A tyrosine on a loop of the target sits beside a cluster of hydrophobic side chains, offering a binder both a ring to lie against and polar groups for hydrogen bonds. The target is a peptidyl-prolyl cis-trans isomerase from Candidatus Kaiserbacteria, or possibly one domain of it, and the binder is an 89-residue helical miniprotein. All structures and binding effects described here are computed, and none has been measured.

Target sequence: MTADTGGETTGETPQGDVVQAQDVTVGTGAEAKPGSIVSVLYVGRLSDGTVFDSSEAHNNEPLRFQLGAQGIIPGFQIGINGMKEGGERLIAIPPAFGYGDNPVRQDPNDPASAVVIPGKSTLIFNIKLVKVEEAPPATTTSEATE

Starting binder: QSLVDRFMEGFEGEPFLSEEFVEEMRRFFEELAREIEGVEDEEELHRRIFGAVLEFLEEHKEVFSYNMQKIYIASLFLDMVKEERRAQQ

The two are predicted to dock like this:
């Protein structure tokens, strides 16, 4: 028999294919749902602990976006879905829900520049959900409903 | 039906993007798509897309100010280009 058969991995979903999330603090306010406008503070790290982006690098201004936005990492949004305002969550985003196989270089025009985010990276985010808002109606004033 | 049309569909409903900026994005990505038509090397393709997209988005940081956003937009377009090319084999 061999220790390198990997037979146990064939019977399970690979760890890298699922967004993993753990509440550090469960919030007490409104719940973030698809279509909600959310404001978050975050720190993004590689699996080795290297910070690749953070709210601090953007003057600690919250990132504000609508859940479902095209320009936001899918795993980031999956991890935020279901959080409540005031909460903090740690999420791990596999490459399939992050940047895929695409490395990011210090200078994208210089192939000799250092790779700052390797291809196939797991992205680790600590996220604080500062605010949850309902999207404004597309045409007219709508009534908030519960 | 073009690749750029599909890519841009996800941005056209965004509440934080003006119609004028979405049209500017469309023109940028249409030009980029033309520029890369003859690029067959995958590393060169990656370099051209990331270089052009990150530069464009940096010039519009009032719209996409976060690195996480800019990186993902470049990565998404590159992935869509790669997928379209594989489907044409």
């Amino acid at each position: 028999m061999t220790a390198d058969t990997g037979g146990e991995t064939t019977g399970e979903t690979p760890q890298g294919d699922v967004v993993q999330a753990q509440d550090v603090t469960v919030g007490t306010g409104a719940e973030a749902k698809p279509g909600s406008i959310v404001s978050v503070l975050y720190v993004g790290r590689l699996s080795d602990g290297t910070v690749f982006d953070s709210s601090e690098a953007h003057n600690n201004e919250p990132l504000r976006f609508q859940l479902g936005a095209q320009g936001i990492i899918p795993g980031f949004q999956i991890g935020i879905n279901g959080m409540k305002e005031g909460g903090e969550r740690l999420i791990a985003i596999p490459p399939a829900f992050g940047y895929g196989d695409n490395p990011v270089r210090q200078d994208p025009n210089d192939p000799a520049s250092a790779v700052v985010i390797p291809g196939k990276s797991t992205l680790i985010f600590n996220i604080k959900l500062v605010k949850v808002e309902e999207a404004p109606p597309a045409t007219t004033t709508s009534e908030a409903t519960e | 039906q073009s690749l750029v049309d599909r890519f841009m569909e996800g941005f056209e409903g965004e509440p934080f993007l003006s119609e004028e900026f979405v049209e500017e994005m469309r023109r940028f990505f249409e030009e980029l798509a033309r520029e890369i038509e003859g690029v067959e090397d995958e590393e060169e393709l990656h370099r051209r897309i990331f270089g052009a997209v990150l530069e464009f988005l940096e010039e519009h940081k009032e719209v996409f100010s976060y690195n996480m956003q800019k990186i993902y937009i470049a990565s998404l377009f590159l992935d869509m280009v790669k997928e379209e090319r594989r489907a044409q084999q």

That tyrosine is the target's Y99. In the starting model, the binder's fourth helix lies against it and sets M68 among the target's Y42, I73 and F76. The third helix meets the target loop running from N102 to P111, while the first helix and the loop after it reach the target's Q70 and nearby strands. Each step edits the parent, meaning the best design so far.

## Step 1: P15L

P15L leaves predicted binding about where it was. In the loop after the binder's first helix, proline touches the target's Q66, and the longer leucine also reaches I37 and P136. Elsewhere, the binder's F7 loses its backbone hydrogen bond to the target's Q70, and the binder's R47 leaves P111. These changes may cancel, and the starting design remains the parent.

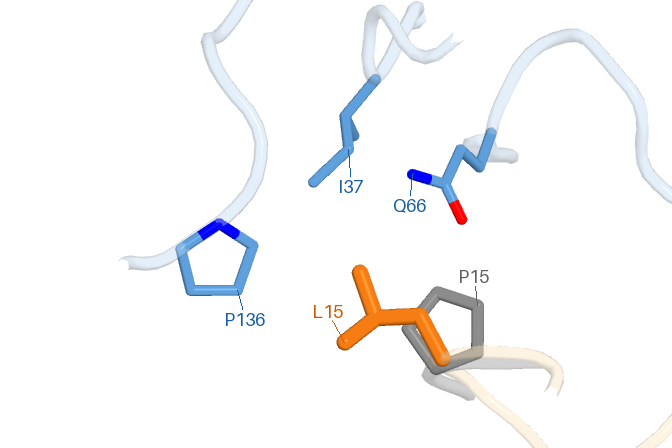
P15L near the target's I37, Q66 and P136, with the old side chain gray, the new one orange and target residues blue. Throughout, dashed lines are the polar contacts of just the one model drawn; the description keeps to bonds found in a majority of the models.

## Step 2: Q69S, I73H and S75T

Together, Q69S, I73H and S75T cause a large predicted loss. All lie in the binder's fourth helix. In the parent, Q69 rests on the target's I72, the binder's I73 covers G71, and S75 hydrogen-bonds to N102 and the backbone of Y99. The variant cannot be placed on the target with confidence, so its contacts are unknown. Shortening one side chain, making another polar and branching a third may disturb the helix's fit, but no single edit can be blamed. None is kept.

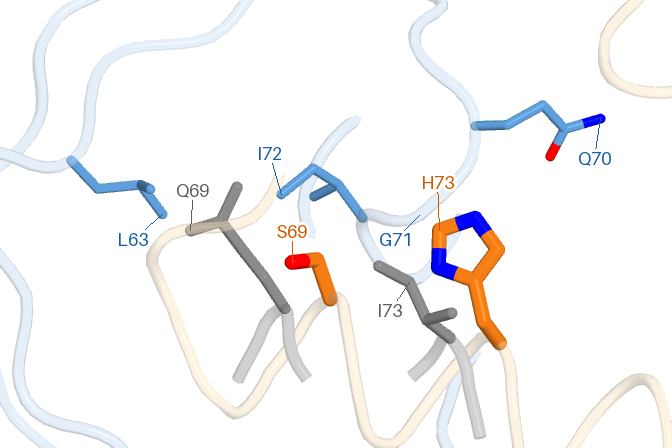
Q69S and I73H beside the target's L63, Q70, G71 and I72.

## Step 3: L54N

A predicted gain follows from L54N. This position in the binder's third helix lies against the target's P108 both before and after the edit. Asparagine is close to leucine in size but polar, and it forms no new hydrogen bond to the target, so the contacts do not explain the improvement. The variant becomes the parent.

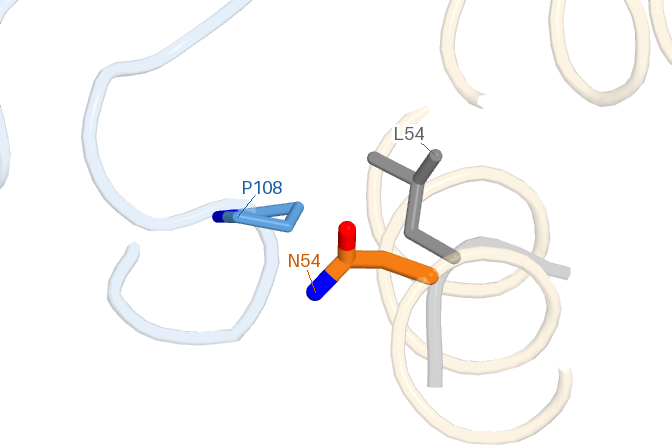
L54N next to the target's P108.

## Step 4: F11Y

F11Y brings a predicted loss. Either ring, projecting from the binder's first helix, packs against the target's Q70, but with tyrosine the nearby binder residue E14 loses its hydrogen bond to the Q70 backbone. The added hydroxyl may shift the local fit while finding no partner of its own. The parent keeps F11.

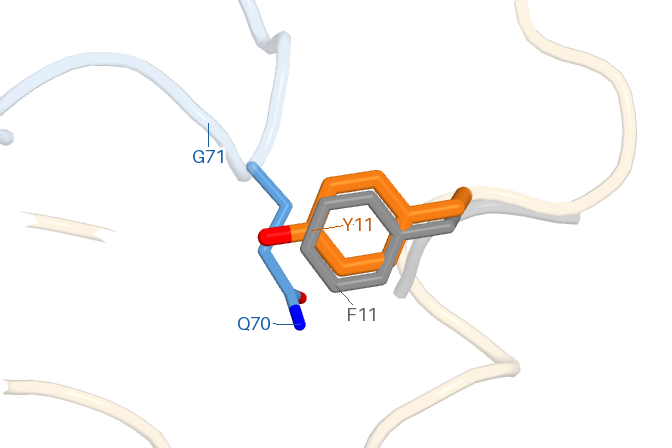
F11Y beside the target's Q70 and G71.

## Step 5: P15V and Y72F

With P15V and Y72F, predicted binding is essentially unchanged. Valine touches the target's Q66 as proline does. In the binder's fourth helix, phenylalanine retains the tyrosine's packing against the target's G71, I72, I73, P74 and Y99. This suggests that the ring matters more than its hydroxyl on this largely nonpolar patch. Neither edit is carried forward.

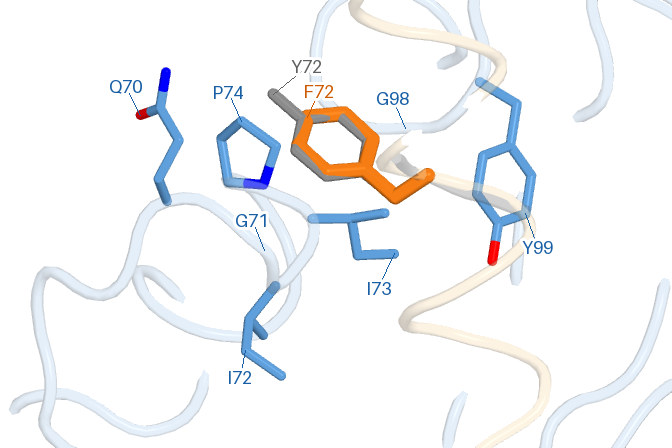
Y72F against the target's Q70 to P74, G98 and Y99.

## Step 6: F64Y

F64Y makes no appreciable difference to predicted binding. Neither ring, in the loop before the binder's fourth helix, has a lasting contact with the target. The binder's Q69 picks up packing against the target's L63, without evident benefit. The parent stands.

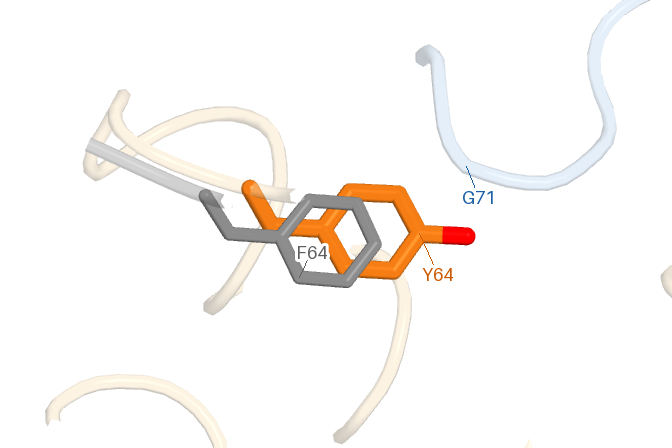
F64Y with the target's G71 nearby.

## Step 7: P15L, E23R and S65P

The combination of P15L, E23R and S65P yields a predicted gain. Leucine adds the target's I37 to the existing contact with Q66. Position 23, in the binder's second helix, reverses its charge but has no stable target contact in either form. In the loop before the fourth helix, S65 makes a backbone hydrogen bond to the target's H58, which proline only grazes.

Proline restricts the backbone and could help hold this loop in a binding shape. P15L alone was neutral in an earlier parent, which hints at a role for the other edits without isolating either. All three enter the new parent.

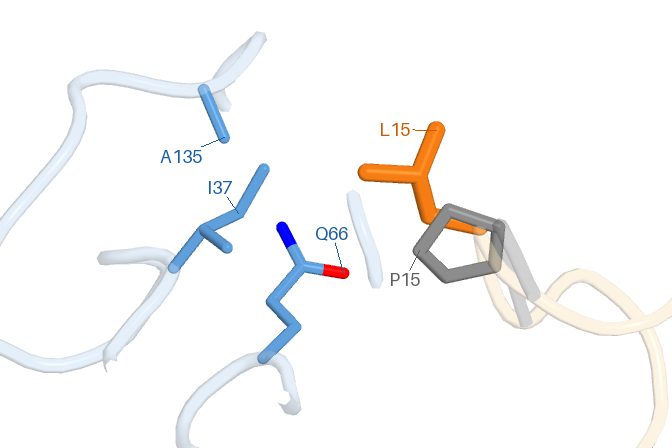
P15L near the target's I37, Q66 and A135.

## Step 8: F64Y and K82R

Predicted binding holds level with F64Y and K82R. The tyrosine just brushes the target's G71. Arginine, in the binder's fourth helix, hydrogen-bonds to the target's N102 as lysine does, while the binder's L78 loses its packing there. Either long, basic side chain appears able to serve as the donor. The parent is unchanged.

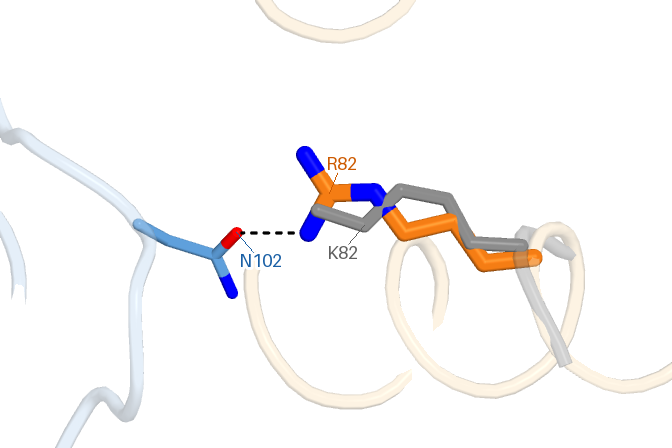
K82R beside the target's N102.

## Step 9: E12M and D79Q

E12M and D79Q produce a large predicted loss. Position 12, in a binder loop, has no persistent target contact before or after. D79, in the fourth helix, hydrogen-bonds to the target's N102, and the longer, neutral glutamine gives up that contact. The binder's F50 also leaves N102, and its M68 and S75 lose their hydrogen bonds to Y99.

The short carboxylate may help position the target loop carrying these residues. D79Q is thus the likelier cause, although it is not tested alone. Both edits are discarded.

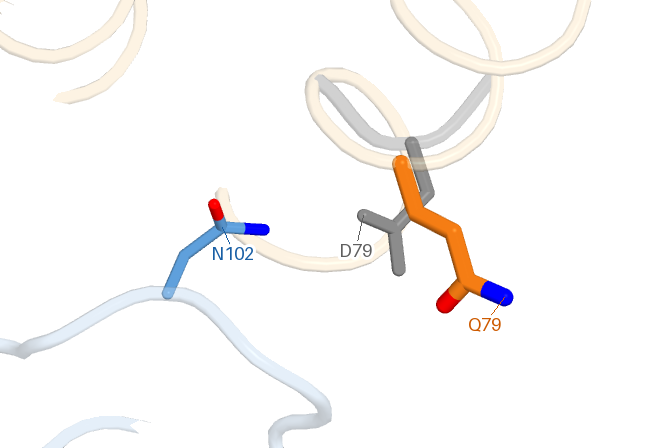
D79Q beside the target's N102.

## Step 10: H60N

H60N is neutral for predicted binding. Neither residue at this binder loop position makes a regular contact with the target, so exchanging one polar group for another plausibly matters little. H60 stays.

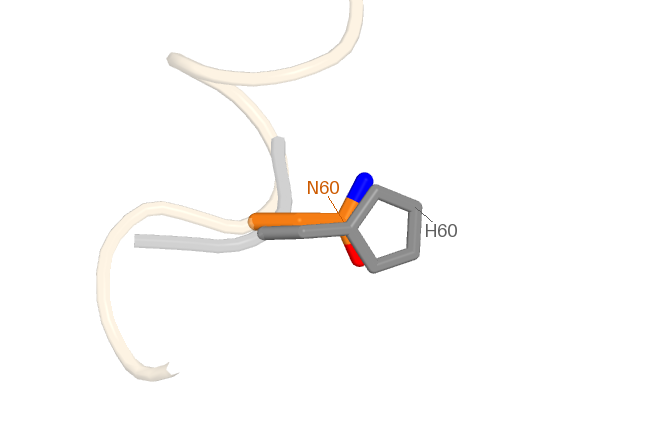
H60N, with no target residue close enough to be drawn.

## Step 11: E19K, R47L and Y72W

Introducing E19K, R47L and Y72W gives neither a predicted gain nor a loss. In the binder's second helix, lysine gives up a marginal contact with the target's T145. In the third, leucine keeps arginine's contact with P111 but not with N109. Tryptophan covers the same target patch as tyrosine and adds a hydrogen bond to the Q70 backbone, while the binder's S75 loses its bond to the Y99 backbone.

Together with step 5, this suggests that position 72 accepts aromatic rings of different sizes. The edits are not retained.

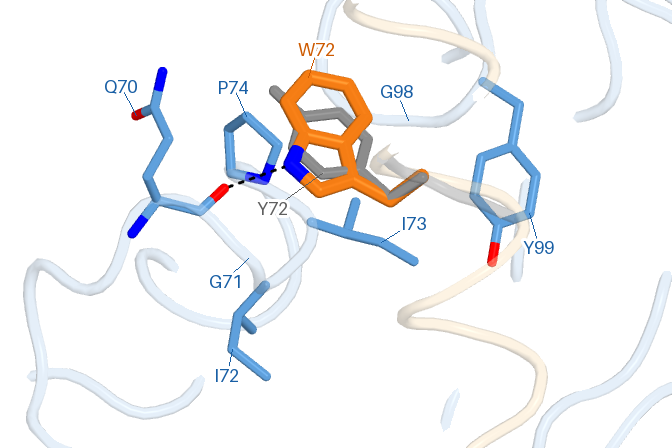
Y72W against the target's Q70 to P74, G98 and Y99.

## Step 12: E43D, F50Y and P65I

A large predicted loss accompanies E43D, F50Y and P65I. Neither acid at position 43, in the binder's third helix, holds a target contact. Further along, F50 packs against the target's N102, whereas tyrosine only skims N102, P103 and P108. Isoleucine at 65 loses proline's light touch on H58. The binder's I73 also leaves the target's G71, and S75 loses its hydrogen bonds to Y99 and N102.

The new hydroxyl may fit poorly against the target loop, or removing proline may loosen the binder's own loop. The step cannot separate these possibilities, and the parent stands.

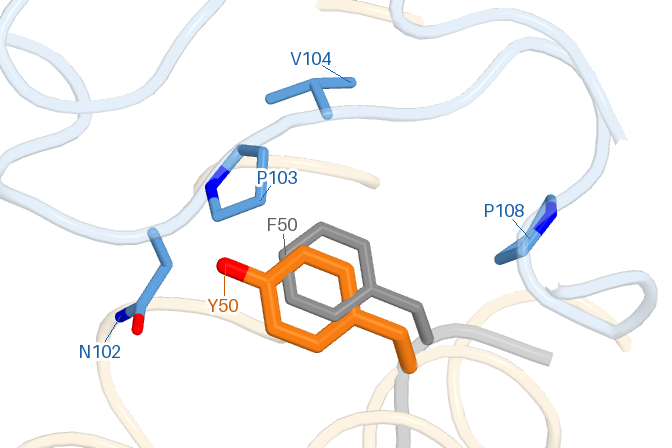
F50Y near the target's N102, P103, V104 and P108.

## Step 13: Q1L

Q1L has no notable effect on predicted binding. The binder's first residue makes no sustained target contact as glutamine or leucine, so the added hydrophobic surface has nothing to cover. The edit is dropped.

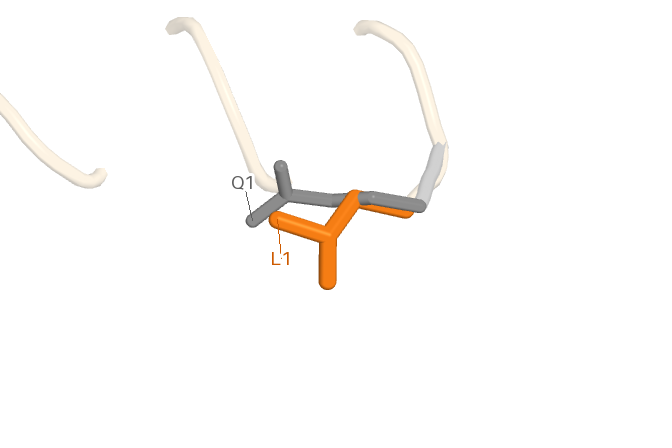
Q1L, with no target residue near enough to appear.

## Step 14: F11S, H46W and F50I

F11S, H46W and F50I together lead to a large predicted loss. In the parent, F11 lies against the target's Q70, H46 packs against P103 and hydrogen-bonds to its backbone, and F50 rests on N102. No reliable binding arrangement emerges for the variant. Removing aromatic rings in separate regions while enlarging the histidine could upset both the interface and the binder's own packing, though the individual effects are unknown. The parent keeps its residues.

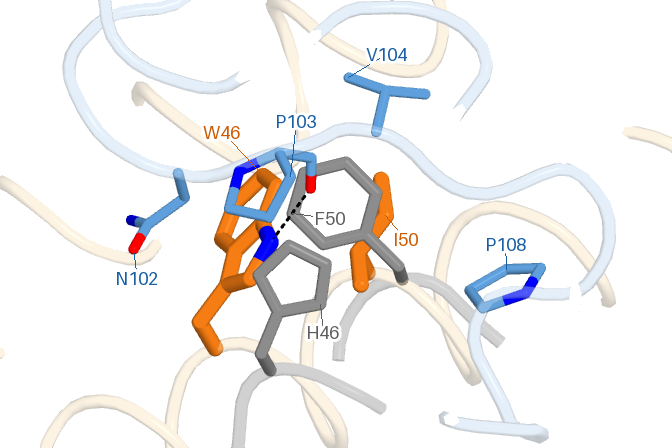
H46W and F50I near the target's N102, P103, V104 and P108.

## Step 15: E43Q

After E43Q, predicted binding is much the same. Glutamate has no settled target contact, and glutamine makes only a glancing one with P111. The charge at this edge of the third helix seems unimportant, and the edit is not adopted.

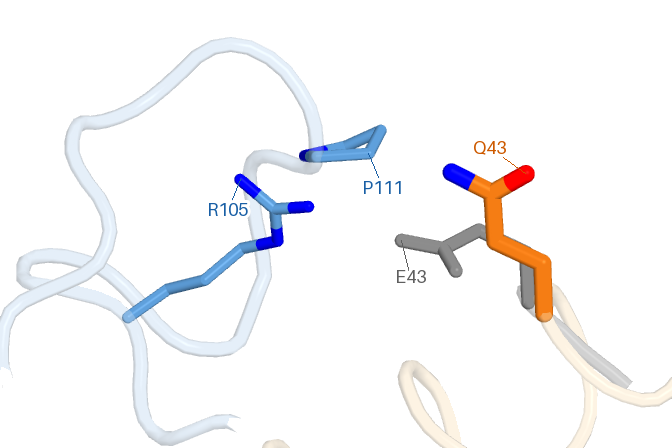
E43Q near the target's R105 and P111.

## Step 16: N54M and Y66H

N54M and Y66H deliver a predicted gain. Methionine continues the contact with the target's P108. Just before the binder's fourth helix, histidine preserves tyrosine's packing against the target's Y42, H58 and L63, but trades hydrogen bonds to the E61 and P62 backbone for one to Y42. The binder's M68 and Q69 now also pack against L63, while S75 loses its bond to the Y99 backbone.

The smaller ring may let the helix settle closer to L63, although the credit cannot be divided between the edits. Both are kept.

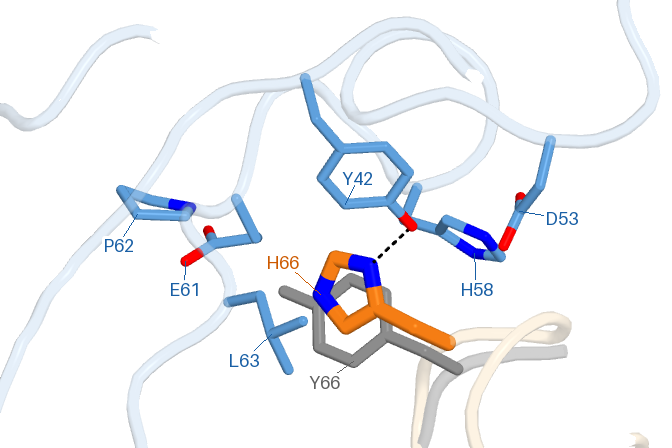
Y66H among the target's Y42, D53, H58, E61, P62 and L63.

## The resulting design

The design from step 16 is the best overall, with a confidently modelled interface and a large predicted gain over the start. It carries P15L, E23R, L54M, S65P and Y66H.

Final binder: QSLVDRFMEGFEGELFLSEEFVREMRRFFEELAREIEGVEDEEELHRRIFGAVMEFLEEHKEVFPHNMQKIYIASLFLDMVKEERRAQQ

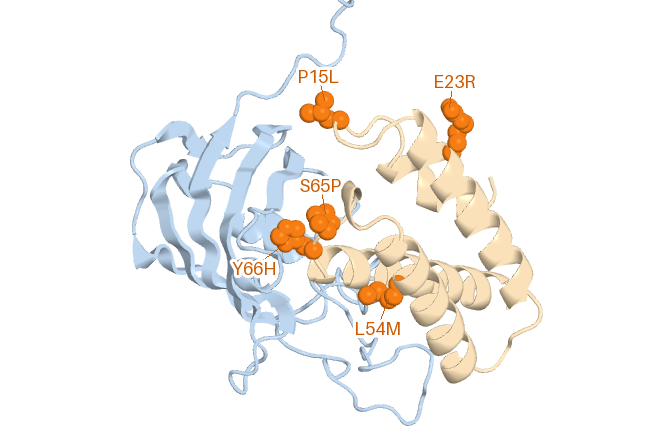
The whole final complex, with the target pale blue, the binder pale orange and side chains that differ from the start as orange spheres.

## What the target wants from a binder

The predictions favor a hydrophobic anchor on the binder's fourth helix. M68, never edited here, sits among the target's Y42, L63, I73, F76 and F125 and makes backbone hydrogen bonds to D53 and Y99. Beside it, position 72 suits an aromatic ring covering the target's G71 to P74 and Y99. Histidine at 66 and proline at 65 each belong to a favorable combination.

Around the target's N102 and P103, the models favor keeping the binder's H46, F50 and D79, with lysine or arginine at 82. Position 54 meets P108 with either a polar or a nonpolar side chain. On the other flank, phenylalanine is preferred to tyrosine at 11, against the target's Q70, while position 15 tolerates proline, valine or leucine.

The combinations to avoid, all large predicted losses, are those that replace F50 or D79, or that alter the binder's Q69, I73 and S75 together. Lone edits at positions with little target contact offer no predicted benefit, and an added contact does not by itself signal a gain.